# A nanobody against a LysR family transcriptional regulator

The target was a LysR family transcriptional regulator from Gammaproteobacteria.

Target sequence: MNLTIRQFRAFLAVADLRSFTAASKYLCITQGAVSGLINEMESQMEVSLFDRTSRVVKLSPDGEKFLPAAMRVVEEFQRAENYARDLKEIKKSLVRVVGAPQPIDRKSV

Starting nanobody (both chains numbered sequentially): QVQLVESGGGLVQVGGSLRLSCVVSGSIDIIPGMGWYRQAPGKRREMVADILGSGYTYYAGSVKGRFTISRDNAKKTSYLQMNNVKPEDTGVYYCRLSLLDSYWGQGTQVTVSS

A model of the two together, with the target as the first chain:
Amino acid sequence: MNLTIRQFRAFLAVADLRSFTAASKYLCITQGAVSGLINEMESQMEVSLFDRTSRVVKLSPDGEKFLPAAMRVVEEFQRAENYARDLKEIKKSLVRVVGAPQPIDRKSV
Amino acid sequence: QVQLVESGGGLVQVGGSLRLSCVVSGSIDIIPGMGWYRQAPGKRREMVADILGSGYTYYAGSVKGRFTISRDNAKKTSYLQMNNVKPEDTGVYYCRLSLLDSYWGQGTQVTVSS
């Protein structure tokens, strides 16, 4: 199994916004690309994450069970990116102003 | 750019109630998931509640049955209704927007007194 952050982001965007069109706009990719990411994710997991029999976008029972885990993955990925950004800012501050206190460390989450 | 402003924090007696609000401002067409996190002194920031654009809600076990998260998409606002508060609920409460891109407010202090 080789799930990717792009697949998790596509799943969460569709689940959150209840629209493949809205998710595609939010992610700045095509609706076909969103569908492709979700289809590949479902194929690797061997489950359906969305109820295809519903006229509206709706999570399947397995999709509902998976959602909290997917939320944590994306949250921790964002925290890692924020931490990396803070490391970059600390490095810049040390190069520019040796010995002087810097006024800001960014919060991470 | 998107900004989050929390309000409604303050002092509350044990067993009392408090309502927190988080207003989203800026250029955003579709409001994604919104959440509330808290941080007590010396502890990591922890999830309290999340509400997705779909309406699904998730709560930390320590607050389930006492806190209620809701949202008003027309006002771009999330609410956290805190009932039957306990001393362990003391901390800074942060509003979070979006599961994909993290936007955070400055936080609002909640202090539960005996």

All structures and binding outcomes here were predicted from models, and none was measured.

## CDR2 and its neighbors

The first candidate carried Y56H in CDR2, where the tyrosine lay against target L59 and E64 and hydrogen-bonded to E64. Compared with the starting reference, it was predicted to preserve affinity. Its placement was uncertain, and the mutation was set aside.

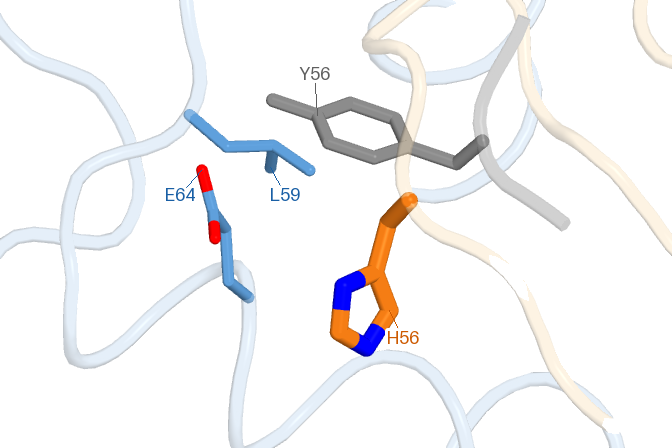
Y56H beside target L59 and E64, with the old side chain gray, the new one orange and target residues blue. In every panel, a dashed line is a polar contact in that particular model; some don't hold up in repeat predictions, and the text doesn't count them.

S54D/Y56F/L99F altered that tyrosine, a serine that touched target R18 and bonded backbone to backbone with D16, and a CDR3 leucine resting on target L12 and M71. The change seemed to hurt predicted binding. No reliable pose emerged, though an aspartate near target D16 may have been repelled.

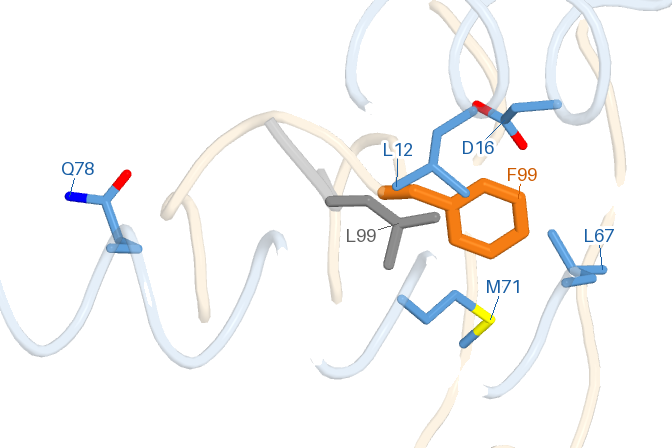
L99F with target L12, D16, L67, M71 and Q78.

D50A/G53K/Y56H revisited position 56 and replaced an aspartate touching target M71 near E75, plus a glycine whose backbone bonded to target D16. The modelled interaction gained greatly in strength, and this candidate became the reference. K53 and H56 kept their predecessors' contacts, while A50 only grazed target M71. Removing a negative charge near target E75 plausibly helped, although D50A was never tested alone.

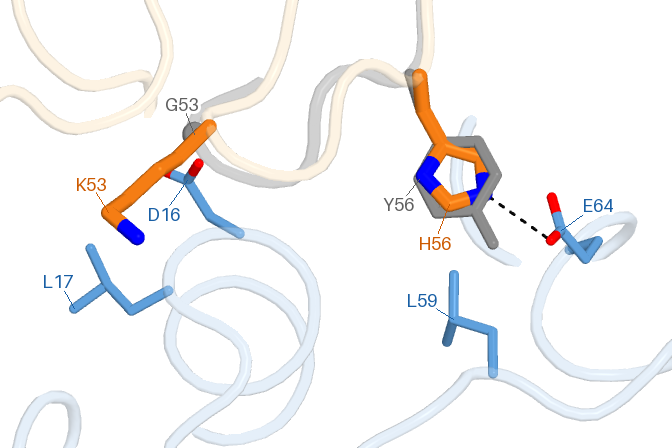
Y56H and G53K with target D16, L17, L59 and E64.

L52V/S98D/L99I changed binder residues that leaned on target D16 and L67, hydrogen-bonded to Y26, and brushed the L12/M71 patch, respectively. It was predicted to reduce affinity sharply. Without a dependable pose, the cause remained unclear.

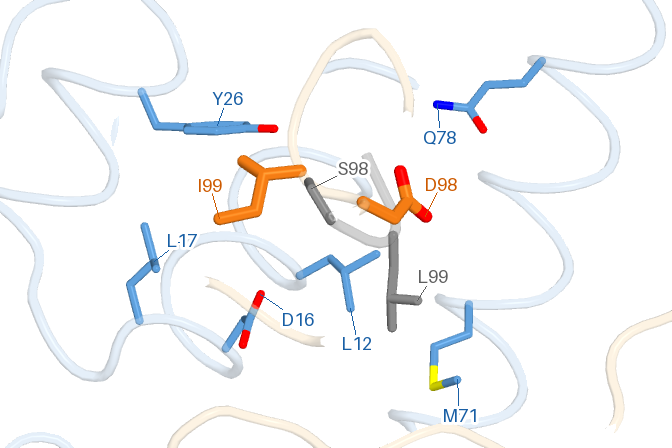
L99I and S98D, laid onto the reference pose, with target L12, D16, Y26 and M71.

K53L/S54K/H56R replaced the CDR2 residues meeting target D16, R18 and L59/E64, in that order. In the model, the change appeared to hurt. L53 reached target L17 and R56 formed a salt bridge with target E64, but binder Y37 and R96 lost their bonds to target E75. The local gains apparently did not offset losses elsewhere.

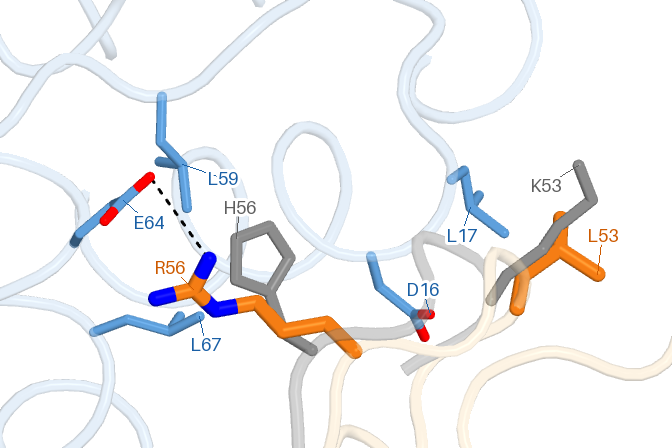
H56R and K53L with target D16, L17, L59 and E64.

## CDR3 and CDR1 around target L12 and Y26

Y58K/S98M/L100I/D101N replaced a tyrosine lying on target P68 and M71 and three CDR3 residues that met target Y26, with L100 also touching target R9, L12, A13 and Q78. The computed interaction strengthened, making this the new reference. The pose shifted: M98 settled on target M71, N101 bonded to target Q78, and CDR1 engaged Y26. These contacts may have outweighed binder R96's lost bonds and K58's proximity to positively charged target R72.

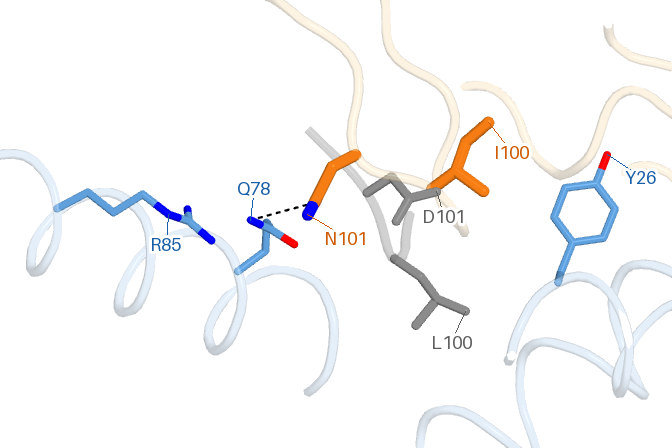
L100I and D101N with target Y26, Q78 and R85, the old binder laid onto the new pose.

I31L/P32H/L52H/M98E altered two CDR1 residues at target Y26, a leucine spanning target L12, D16, L67 and M71, and the methionine on M71. A large drop in affinity was predicted. The pose was unresolved, but polar side chains probably suited this largely hydrophobic surface poorly.

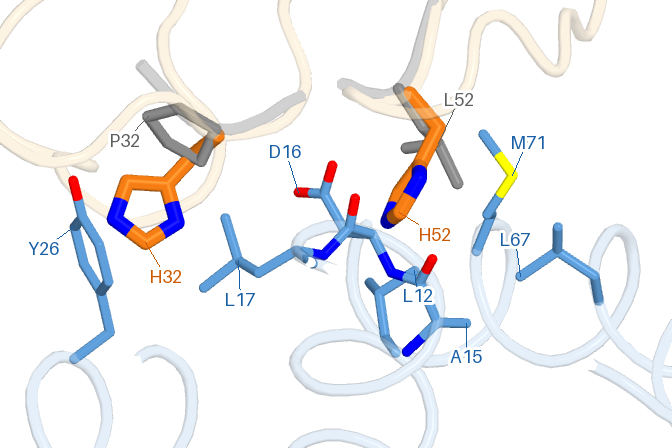
L52H and P32H, laid onto the reference pose, with target L12, D16, Y26 and M71.

L99T changed only the leucine nestled against target L12, A13 and L17. It seemed to hurt modelled binding badly, and no trustworthy pose remained. Threonine is shorter, polar and branched near the backbone, so it likely covered these nonpolar residues less well.

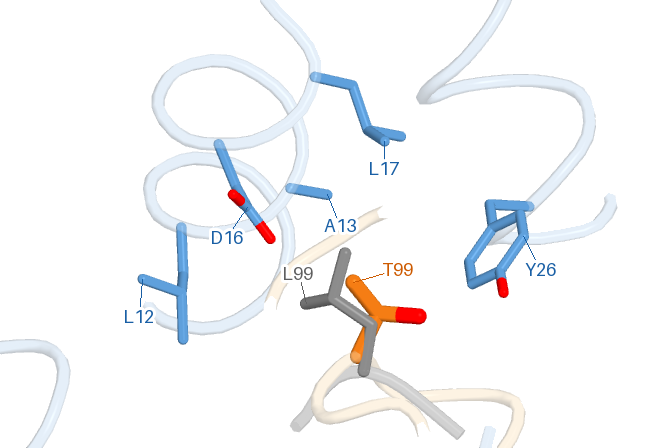
L99T with target L12, A13, D16, L17 and Y26.

I28L/K53R/L99F changed that same leucine, an isoleucine skimming target Y26, and the lysine backbone-bonded to target D16. The predicted interaction grew stronger, and all three mutations entered the reference. In a shifted pose, F99 spanned target L12, A13, D16 and M71 and bonded through its backbone to R9. L28 lay on target Y26, and binder I30 and P32 reached L17. Fuller hydrophobic coverage was a likely reason, though L99F had earlier accompanied a loss in a different combination.

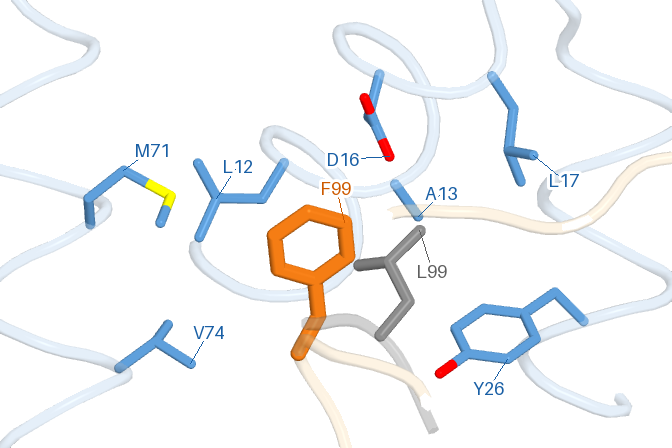
L99F with target L12, A13, D16, L17 and M71.

L28V/R96S/F99I shrank the leucine on target Y26, an arginine bonded to target Q78, and the new phenylalanine. It was predicted to lower affinity greatly. The pose moved again, with V28 still on target Y26, S96 making no lasting contact, and I99 touching target A13 and L17 but not L12 or M71. Poorer filling of that patch may have contributed.

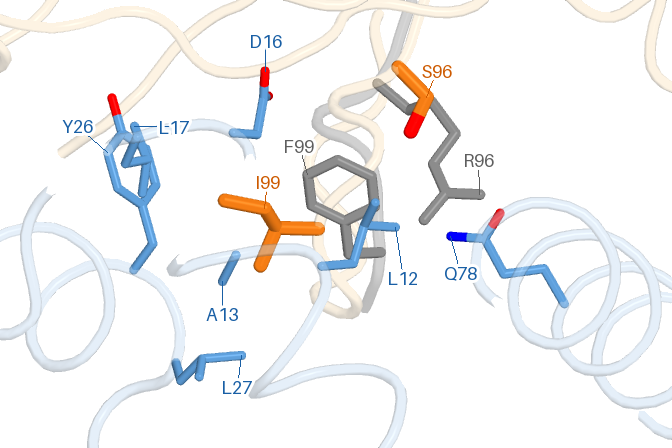
F99I and R96S with target L12, A13, L17 and Q78.

## The loops facing target R9, D16, Y26 and Q78

I100L exchanged the CDR3 residue lying against target R9, Y26 and L27. The swap seemed to do nothing to predicted binding and was not kept. Leucine touched the same residues, suggesting that either isomer fitted.

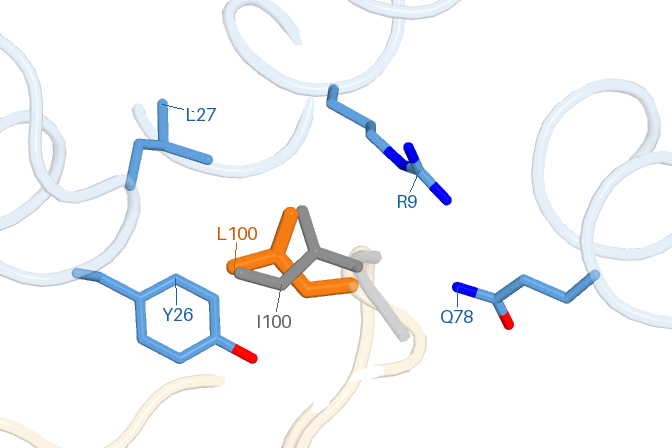
I100L with target R9, Y26, L27 and Q78.

R53T replaced an arginine that held target D16 through its backbone. The modelled interaction kept about the strength of the reference, which stayed unchanged. Threonine retained that bond and added others to D16 without evident benefit, implying that the backbone mattered more here than a positive charge.

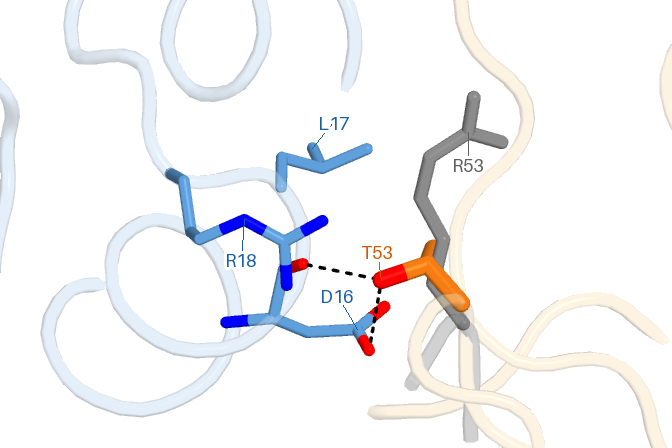
R53T with target D16, L17 and R18.

L28Y put an aromatic ring in place of the CDR1 leucine on target Y26. It was predicted to reduce affinity severely. Y28 still touched Y26, but binder F99 lost target A13 and N101 no longer lay against target Q78. The bulkier residue may have disturbed the seating of CDR3.

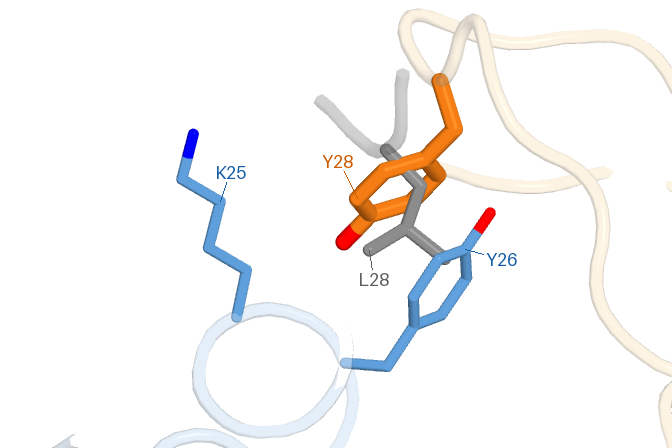
L28Y with target K25 and Y26.

F99G/I100V/Y103L trimmed the phenylalanine on the target's L12/M71 patch and two residues against target Y26. The change appeared very damaging to computed binding. No pose could be trusted, but so much lost nonpolar surface was a plausible cause.

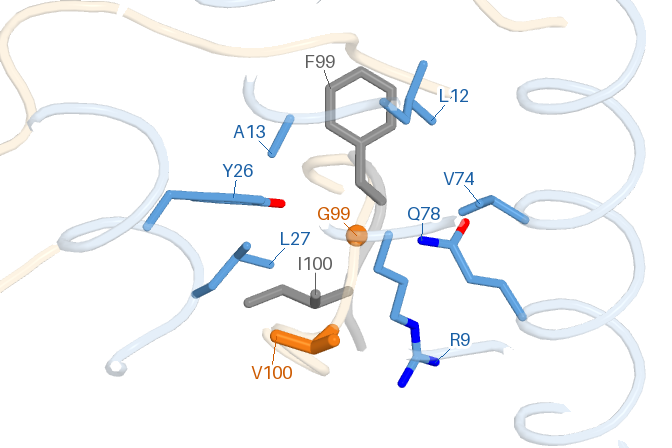
F99G and I100V with target R9, L12, A13, Y26 and L27.

G33S/L52Y/F99A/N101L altered that phenylalanine, two residues at target D16, and an asparagine bonded to target Q78 and E81. The predicted interaction lost much of its strength, and the model gave no firm placement. Alanine could hardly cover what phenylalanine had, nor could leucine make asparagine's side-chain bonds, but neither effect was isolated.

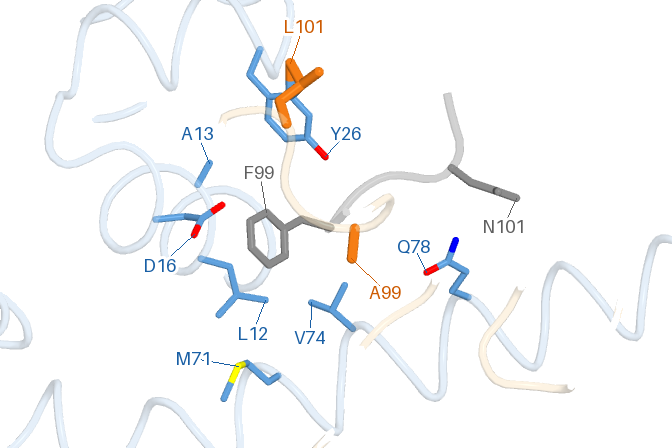
F99A and N101L with target L12, A13, M71 and Q78.

R96Y replaced the CDR3 arginine that touched and hydrogen-bonded to target Q78. It was predicted to enhance affinity and became the reference. Y96 itself scarcely reached Q78, while binder N101 gained a bond to target N82 and binder Y103 one to the backbone of target Y26. The benefit may have been indirect, although the N82 bond had also appeared in candidates with no predicted gain.

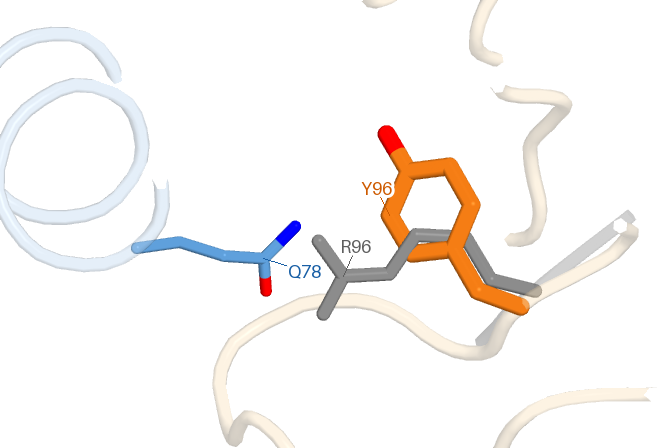
R96Y with target Q78.

I31M/Y96E/L97Q/N101H changed residues that grazed target L17, grazed Q78, rested on Y26 and bonded to E81 and N82, respectively. It seemed to hurt predicted binding greatly. No convincing pose was found, though glutamate at 96 may have been unwelcome near the acidic residues of the target's E75–E81 stretch.

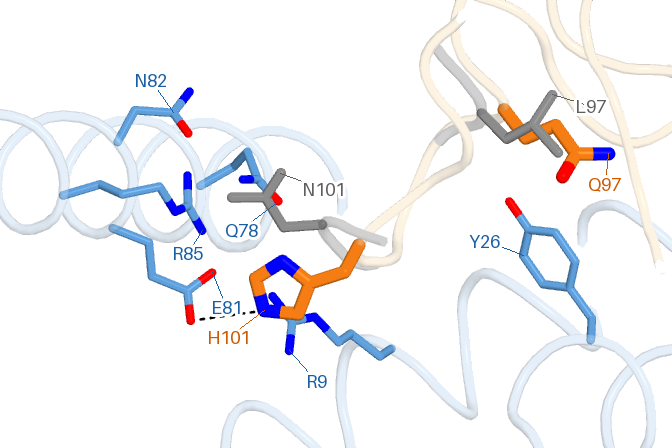
N101H and L97Q with target Y26, Q78, E81 and N82.

D29N/L52V/S54G replaced an aspartate brushing target K25, a leucine on target D16 and M71, and a serine just reaching D16. The computed interaction held its strength, and the reference stood. N29 had no stable contact, and V52 and G54 only skimmed target D16, suggesting that these side chains contributed little in this pose.

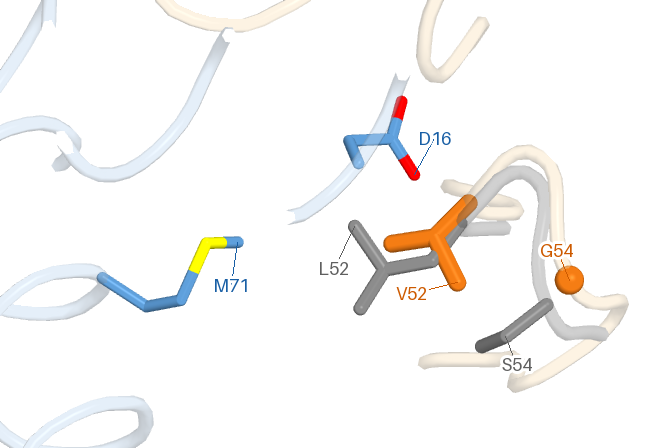
L52V and S54G with target D16 and M71.

## What the target wants

The best design was the R96Y candidate, which carried I28L/D50A/G53R/Y56H/Y58K/R96Y/S98M/L99F/L100I/D101N. It had a confidently modelled interface and was predicted to bind far better than the starting nanobody.

Final sequence: QVQLVESGGGLVQVGGSLRLSCVVSGSLDIIPGMGWYRQAPGKRREMVAAILRSGHTKYAGSVKGRFTISRDNAKKTSYLQMNNVKPEDTGVYYCYLMFINSYWGQGTQVTVSS

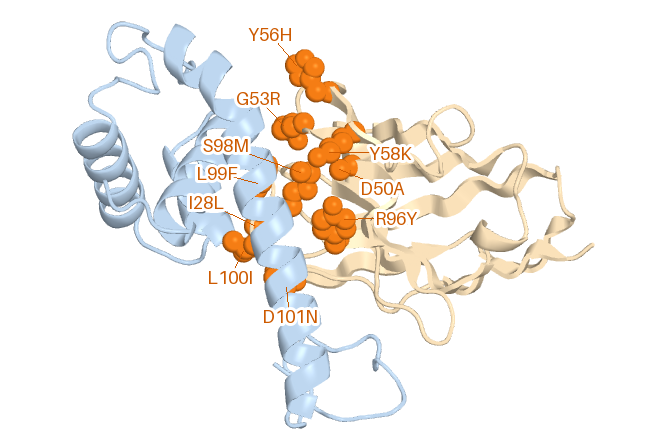
The final complex, with the target pale blue, the binder pale orange and side chains that differ from the start as orange spheres.

The predictions favored a large hydrophobic residue at binder position 99, leucine or, in the final setting, phenylalanine, over target L12, A13 and M71. They also favored nonpolar cover around target L17 and Y26 from binder L28, I30, P32, L97, Y103 and isoleucine or leucine at 100, with M98 on target M71.

Polar contacts bordered this core. The binder backbone at 33 and 53 held target D16, and position 53 accepted arginine or threonine. Binder K58 ended up paired with target E75, and N101 bonded to target E81 and N82. At 96, tyrosine was preferred to arginine.

The clearest things to avoid were threonine at 99 and tyrosine at 28, each predicted to be very costly alone. Candidates with isoleucine, alanine or glycine at 99, or new acidic residues at 54, 96 or 98, also fared poorly in the models, though always alongside other mutations.